# Substitutions in a nanobody against a bacterial nucleotidyltransferase domain protein

The target was a bacterial polymerase beta nucleotidyltransferase domain-containing protein. The site was a mostly helical stretch, rich in acidic residues, with a small hydrophobic patch.

Target sequence: MGINSVYDGGKEENYNMNIMPVSELIDKVEEICKANGVKRLDLFGSFATGTATDTSDIDFVVYGCEDILELEEALEEIPTLRKIDIFDYENIHNEFLLEDIKKYGKQIY

Starting nanobody: QVQLVESGGALVQPGGSLRLSCAASGFISSKAILRWYRQAPGKEREWVAGMTVSRGYISYEDSVKGRFTISRDDARNTVYLQMNSLKPEDTAVYYCNVRQGRNYWGQGTQVTVSS

Here is the predicted structure of the unmutated complex.
Amino acid sequence: MGINSVYDGGKEENYNMNIMPVSELIDKVEEICKANGVKRLDLFGSFATGTATDTSDIDFVVYGCEDILELEEALEEIPTLRKIDIFDYENIHNEFLLEDIKKYGKQIY
Amino acid sequence: QVQLVESGGALVQPGGSLRLSCAASGFISSKAILRWYRQAPGKEREWVAGMTVSRGYISYEDSVKGRFTISRDDARNTVYLQMNSLKPEDTAVYYCNVRQGRNYWGQGTQVTVSS
């Protein structure tokens, strides 16, 4: 279980991780990225194109991330069951993915 | 407190394989980050591979991607680095690192790739 403290049915786990509003999730991701020195954050994938469903992963592109493992560990603390996928821009070597990020990414900051 | 002991370093021919082990004694937090580093003589220590304990996110330095695999055996409290298709430039002392509040380091194990 990669999220901080989770289970439904228990006392303090009456909170459904998948019902966290996406705007709140994005705010939490933004806060953590800024605290970890990420210079720019884009929303990518189905949430950026408006095709996301209730079960879609949420994709972000991070720019200027000095330590992806520290960032990933920090993001694992967000209390959500939704999978958060991080694309580390400076380590992407696939030119088609880079073009797609430029074309379809939606800059958050 | 955690103590780390690396093993498995050896002399091997180019194209060969080795598996390094890092045995941990003591507690490893679910929030820990596990890493392998290496240091060639006269060079700075460089990161090689790492993983998060909680969700098992894994990342590699570009020059080892596709050749090296980091993994972990919880029952043995041991971190591994499987190294395939070894090259002379992989010659280094390899260090295990656990980050949980502070950094814990092993003493290193020597890998030499030479024909």
């Amino acid at each position: 279980m990669g999220i901080n403290s989770v289970y439904d049915g228990g006392k303090e786990e009456n909170y459904n991780m998948n019902i966290m509003p996406v705007s709140e999730l994005i705010d939490k991701v933004e806060e953590i990225c800024k605290a970890n020195g990420v210079k720019r954050l884009d929303l990518f994938g189905s949430f950026a194109t408006g095709t996301a469903t209730d079960t879609s992963d949420i994709d972000f592109v991070v720019y200027g991330c000095e330590d992806i493992l520290e960032l990933e560990e920090a993001l694992e603390e967000i209390p959500t069951l939704r999978k958060i996928d991080i694309f580390d821009y400076e380590n992407i070597h696939n030119e088609f993915l880079l073009e797609d990020i430029k074309k379809y990414g939606k800059q958050i900051y | 407190q955690v103590q780390l002991v690396e093993s498995g370093g050896a002399l091997v021919q180019p194209g060969g394989s080795l598996r390094l082990s890092c045995a941990a004694s003591g507690f490893i937090s679910s929030k820990a980050i596990l890493r392998w580093y290496r240091q060639a003589p006269g060079k700075e220590r460089e990161w090689v591979a790492g993983m998060t304990v909680s969700r098992g996110y894994i990342s590699y330095e570009d020059s080892v991607k596709g050749r090296f695999t980091i993994s972990r055996d919880d029952a043995r409290n041991t971190v591994y680095l499987q190294m395939n298709s070894l090259k002379p430039e992989d010659t280094a002392v390899y260090y295990c690192n656990v980050r949980q509040g502070r950094n814990y380091w092993g003493q290193g194990t020597q890998v030499t790739v030479s024909s």

All structures and binding outcomes here were predicted by computer, and none was measured. Numbering runs sequentially along each chain, without an antibody scheme.

The target's I68 and L69 formed the patch, and D67, E70, E72, E73, E76 and E77 supplied negative charge. The nanobody met them with all three binding loops (CDRs) and its framework residue W47. Each variant was built from and compared with the best design so far, initially the starting nanobody, and only improvements were carried forward.

1. G50K, in CDR2, was expected to give a much weaker binder. The glycine had only grazed target L69, and the lysine variant could not be placed reliably. A long, charged side chain probably fitted poorly beside that leucine.

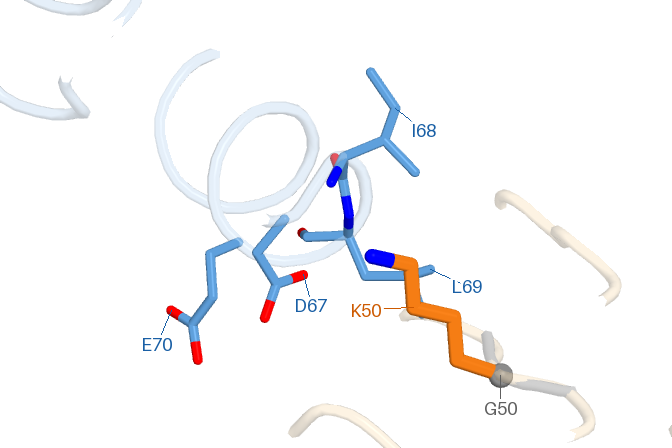
G50K overlaid on the earlier pose, with the old residue gray, the new one orange and target D67, I68, L69 and E70 blue. Throughout, dashed lines are the polar contacts of just the one model drawn; the description keeps to bonds found in a majority of the models.

2. With R35M, in CDR1, predicted binding fell sharply. The arginine had formed salt bridges with target D67 and E70 and rested against L69. Methionine is hydrophobic and uncharged, so losing those bridges was a likely cause.

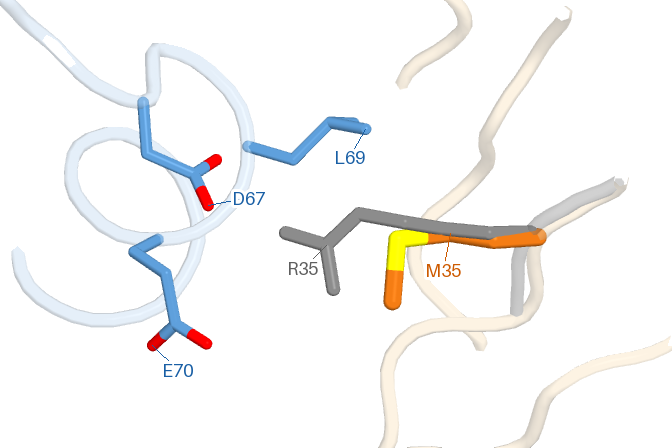
R35M overlaid on the earlier pose, near target D67, L69 and E70.

3. K31R in CDR1 and T52S in CDR2 together made a far weaker binder in the prediction. K31 had paired with target E77, while T52 had lain against E73 and hydrogen-bonded to E76. The substitutions preserved the charge and the hydroxyl, so the contacts offered no clear explanation.

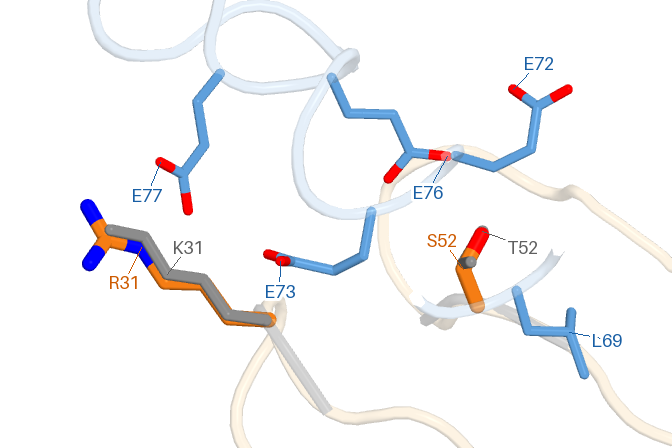
K31R and T52S on the earlier pose, near target E73, E76 and E77.

4. The CDR2 variant T52K with Y57R was expected to bind much more weakly. It gave up the threonine's hydrogen bond to target E76 and the ring that had covered I68, L69 and E72. Either loss could have outweighed the added positive charge.

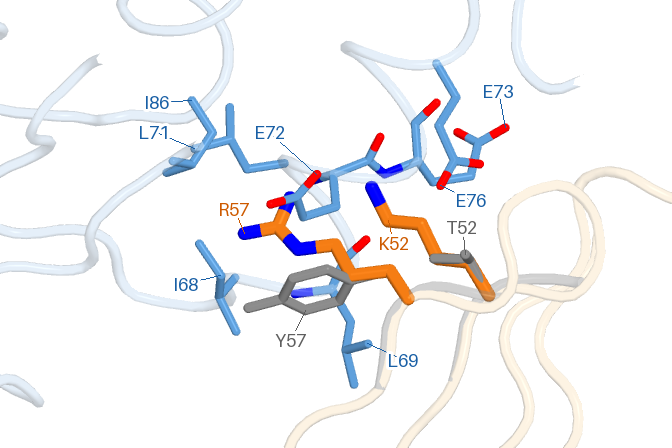
T52K and Y57R on the earlier pose, near target I68, L69, E72 and E76.

5. Combining R35K with S59T, in CDR2, lowered predicted binding greatly. Lysine kept the charge but lacked arginine's broad guanidinium group, which may have been needed to span target D67 and E70. Threonine also added bulk where serine had touched L69, so the cause remained uncertain.

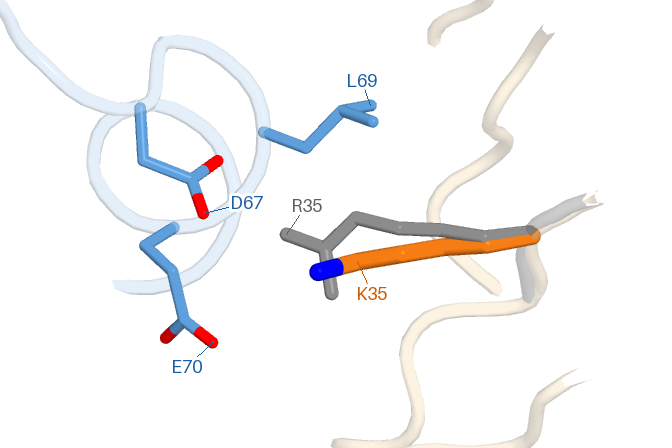
R35K on the earlier pose, beside target D67, L69 and E70.

6. I33N in CDR1 and R99V in CDR3 were expected to yield a far weaker binder. I33 had nestled against target L69, E70 and E73, and R99 had formed a salt bridge with E70. Hydrophobic surface and a charge were removed together, and their effects could not be separated.

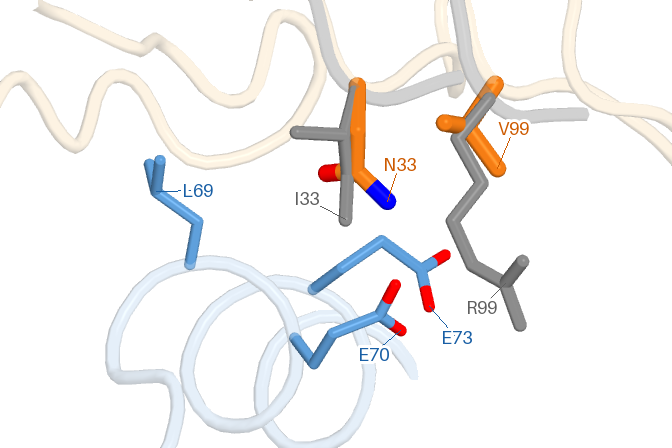
I33N and R99V on the earlier pose, near target L69, E70 and E73.

7. R55G, in CDR2, caused a large drop in predicted binding. The arginine had lain against target E76, and no dependable complex emerged without it. Both its packing and its charge near an acidic surface may have mattered.

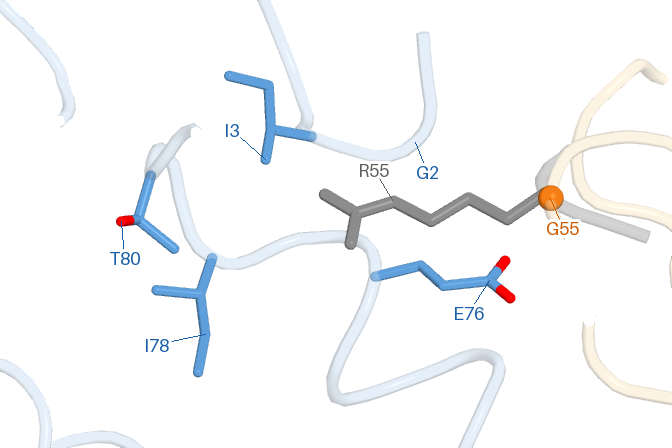
R55G on the earlier pose, near target E76, I78 and T80.

8. A variant carrying T52H and S54A, both in CDR2, was expected to be a much weaker binder. S54 had merely brushed target E76, whereas T52 had hydrogen-bonded to it. A bulky histidine in the threonine's place was therefore the likelier problem, though it was not tested alone.

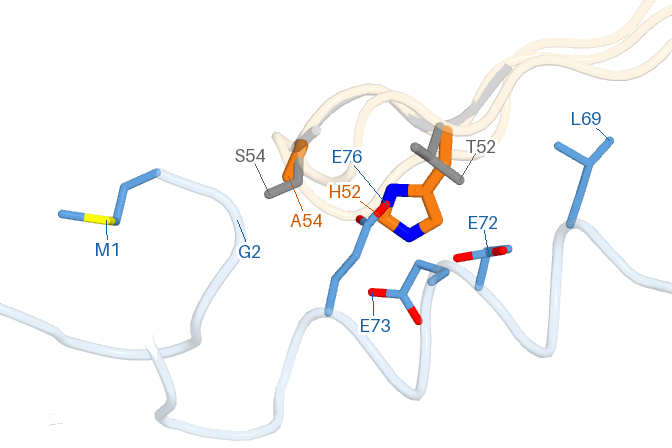
T52H and S54A on the earlier pose, near target E72, E73 and E76.

9. R55S left the nanobody a far weaker predicted binder. Serine, like glycine, presumably could not replace the arginine's contact with target E76. This suggested that the missing side chain mattered more than any flexibility glycine had introduced.

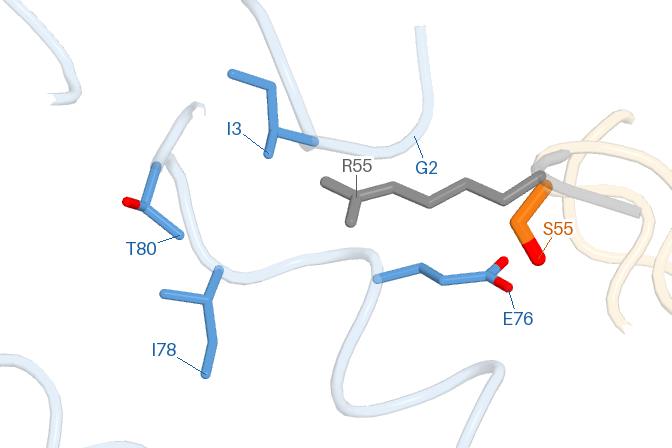
R55S on the earlier pose, near target E76, I78 and T80.

10. After I33K, much weaker binding was expected. The isoleucine had touched target L69 as well as E70 and E73, and the lysine variant found no convincing arrangement. Despite the nearby acids, this position seemed to need compact hydrophobic packing more than charge.

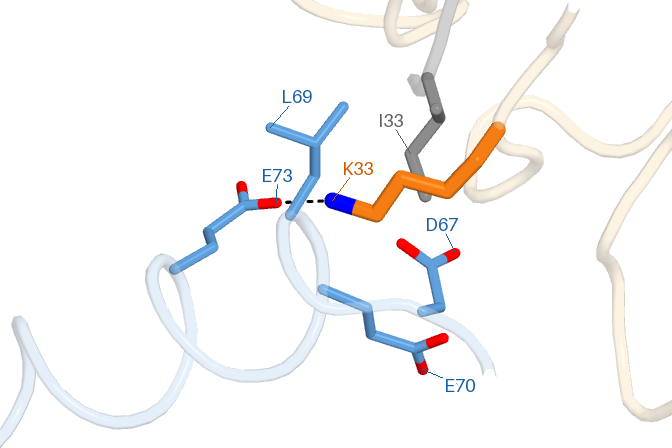
I33K with target D67, L69, E70 and E73.

11. K31S was predicted to weaken binding severely. It removed the lysine's salt bridge with target E77. Without a trustworthy structure of the variant, the contacts could not show whether that loss or some effect of serine on the loop was responsible.

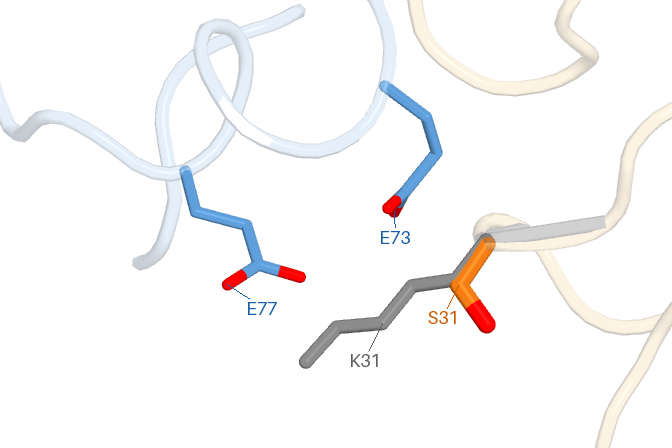
K31S on the earlier pose, beside target E73 and E77.

12. S54E and R55W together were expected to produce a much weaker binder. Both positions had bordered target E76. The glutamate may have been repelled by that acid, while the tryptophan replaced a positive charge with a bulky ring, and either could have done the damage.

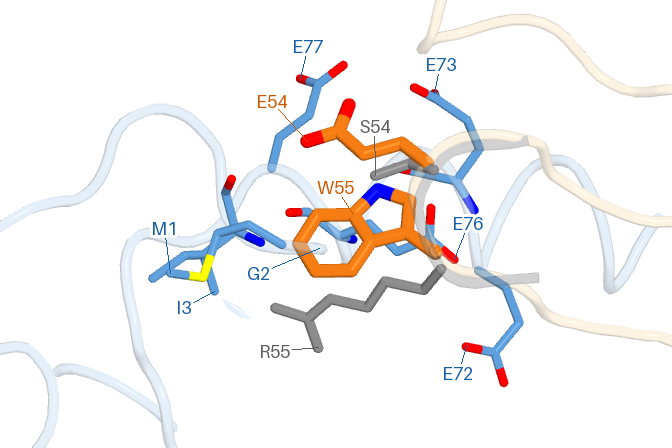
S54E and R55W on the earlier pose, near target E73, E76 and E77.

13. For G50W, the prediction was a far weaker binder. The largest side chain replaced a glycine that had already been just within reach of target L69. Since lysine had also fared badly, lack of room seemed a better explanation than charge.

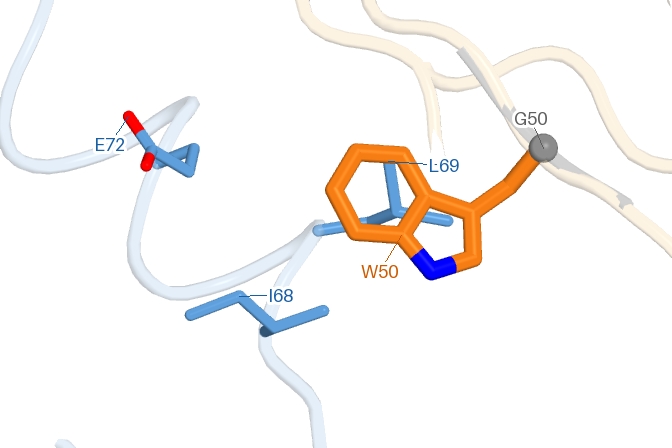
G50W on the earlier pose, near target I68, L69 and E72.

14. Pairing I33Y with Y57I reduced expected binding steeply. Both original residues had pressed against target L69. Exchanging a branched chain and a ring preserved the overall composition, which suggested that shape mattered at one or both positions.

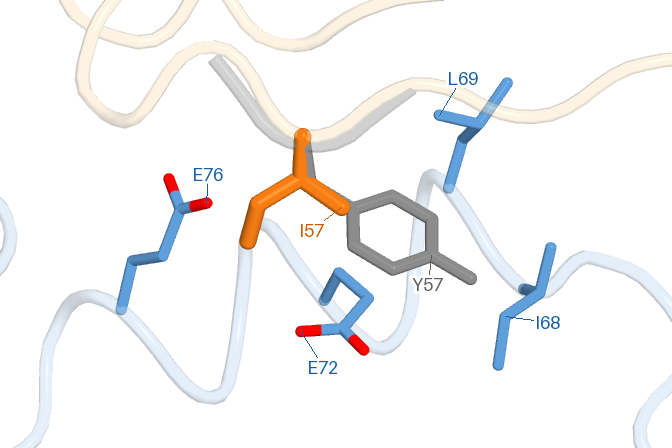
Y57I on the earlier pose, near target I68, L69, E72 and E76.

15. R102G, in CDR3, was expected to give a stronger binder, and this variant became the best design so far. Neither the arginine nor the glycine had any lasting contact with the target, so the contacts did not explain the gain. An indirect effect on the loop's shape was possible.

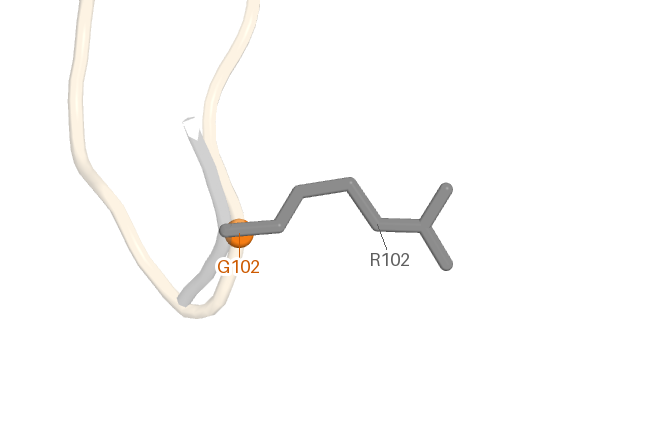
R102G, with no target residue close enough to be drawn.

16. Adding G50V to the R102G design made it a much weaker predicted binder. The glycine had lightly touched target L69, and with valine the complex could not be modelled reliably. Even a modest hydrophobic side chain apparently took up too much space.

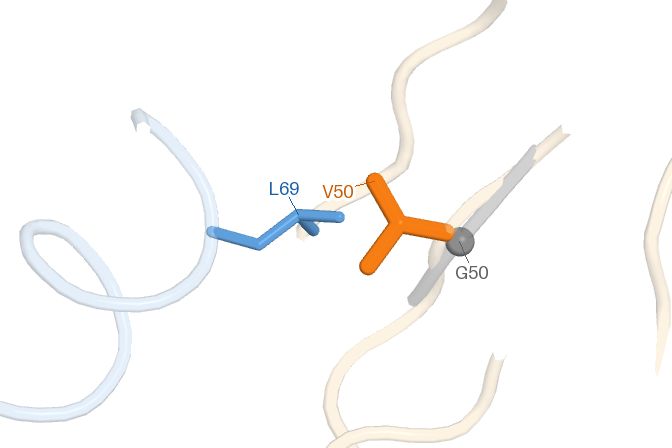
G50V on the earlier pose, beside target L69.

17. T52K, as a single substitution, was expected to weaken binding greatly. The threonine had fitted against target E73 and E76, hydrogen-bonding to the latter. Lysine offered a complementary charge, but was probably too long to reproduce that close fit.

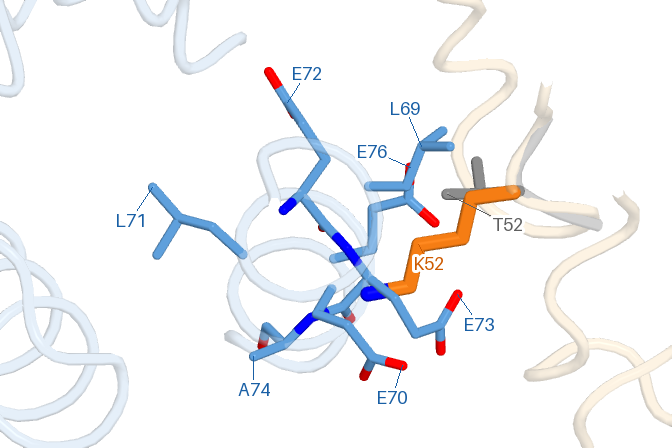
T52K on the earlier pose, near target E72, E73 and E76.

18. With K31G and Y57F, the nanobody was expected to be a stronger binder, and both joined R102G in the best design so far. G31 lost the salt bridge to target E77 and only skimmed E73, so that bridge was dispensable here. F57 kept the packing against target I68, L69 and E72 without tyrosine's hydroxyl. Elsewhere, binder R55 gained a hydrogen bond to the backbone of target T80. That bond may have helped, but neither substitution could be credited alone.

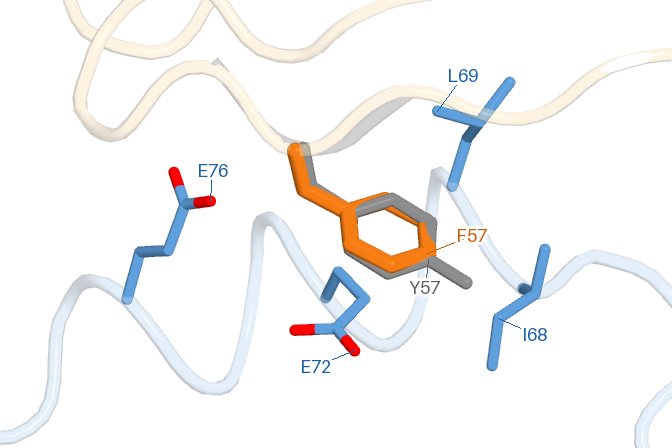
Y57F with target I68, L69, E72 and E76.

19. S54R strengthened predicted binding and was kept. Where the serine had scarcely reached target E76, the arginine lay against it and formed a salt bridge with E77. Its length and charge probably suited this position, restoring a partner to the acid that binder K31 had once engaged.

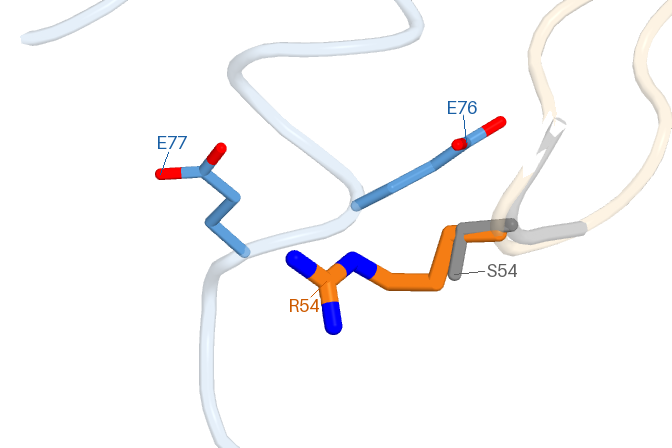
S54R with target E76 and E77.

The best design overall carried K31G, S54R, Y57F and R102G. It was expected to be a far stronger binder than the starting nanobody, and its interface was predicted with confidence.

Final nanobody: QVQLVESGGALVQPGGSLRLSCAASGFISSGAILRWYRQAPGKEREWVAGMTVRRGFISYEDSVKGRFTISRDDARNTVYLQMNSLKPEDTAVYYCNVRQGGNYWGQGTQVTVSS

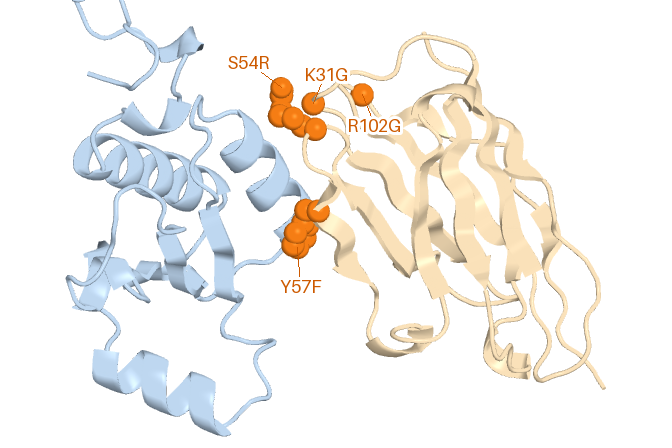
The final complex, with the target pale blue, the binder pale orange and the side chains that differ from the start as orange spheres.

The predictions favored close packing around target L69, supplied by binder I33, W47, S59 and an aromatic ring at position 57, where phenylalanine sufficed. Around that patch they favored arginines placed to meet the target's acids: R35 for D67 and E70, R99 for E70, R54 for E77, and R55 for E76 and the backbone of T80. Binder position 52 did best as threonine, short and hydrogen-bonded to target E76. Glycine was preferred at binder positions 50 and 102, and accepted at 31 alongside Y57F.

The changes to avoid, by these predictions, were added bulk at binder position 50, loss of arginine at 35 or 55, serine at 31, and lysine at 33 or 52. Even on this acidic site, extra positive charge appeared useful only where the side chain could reach an acid without displacing a close contact.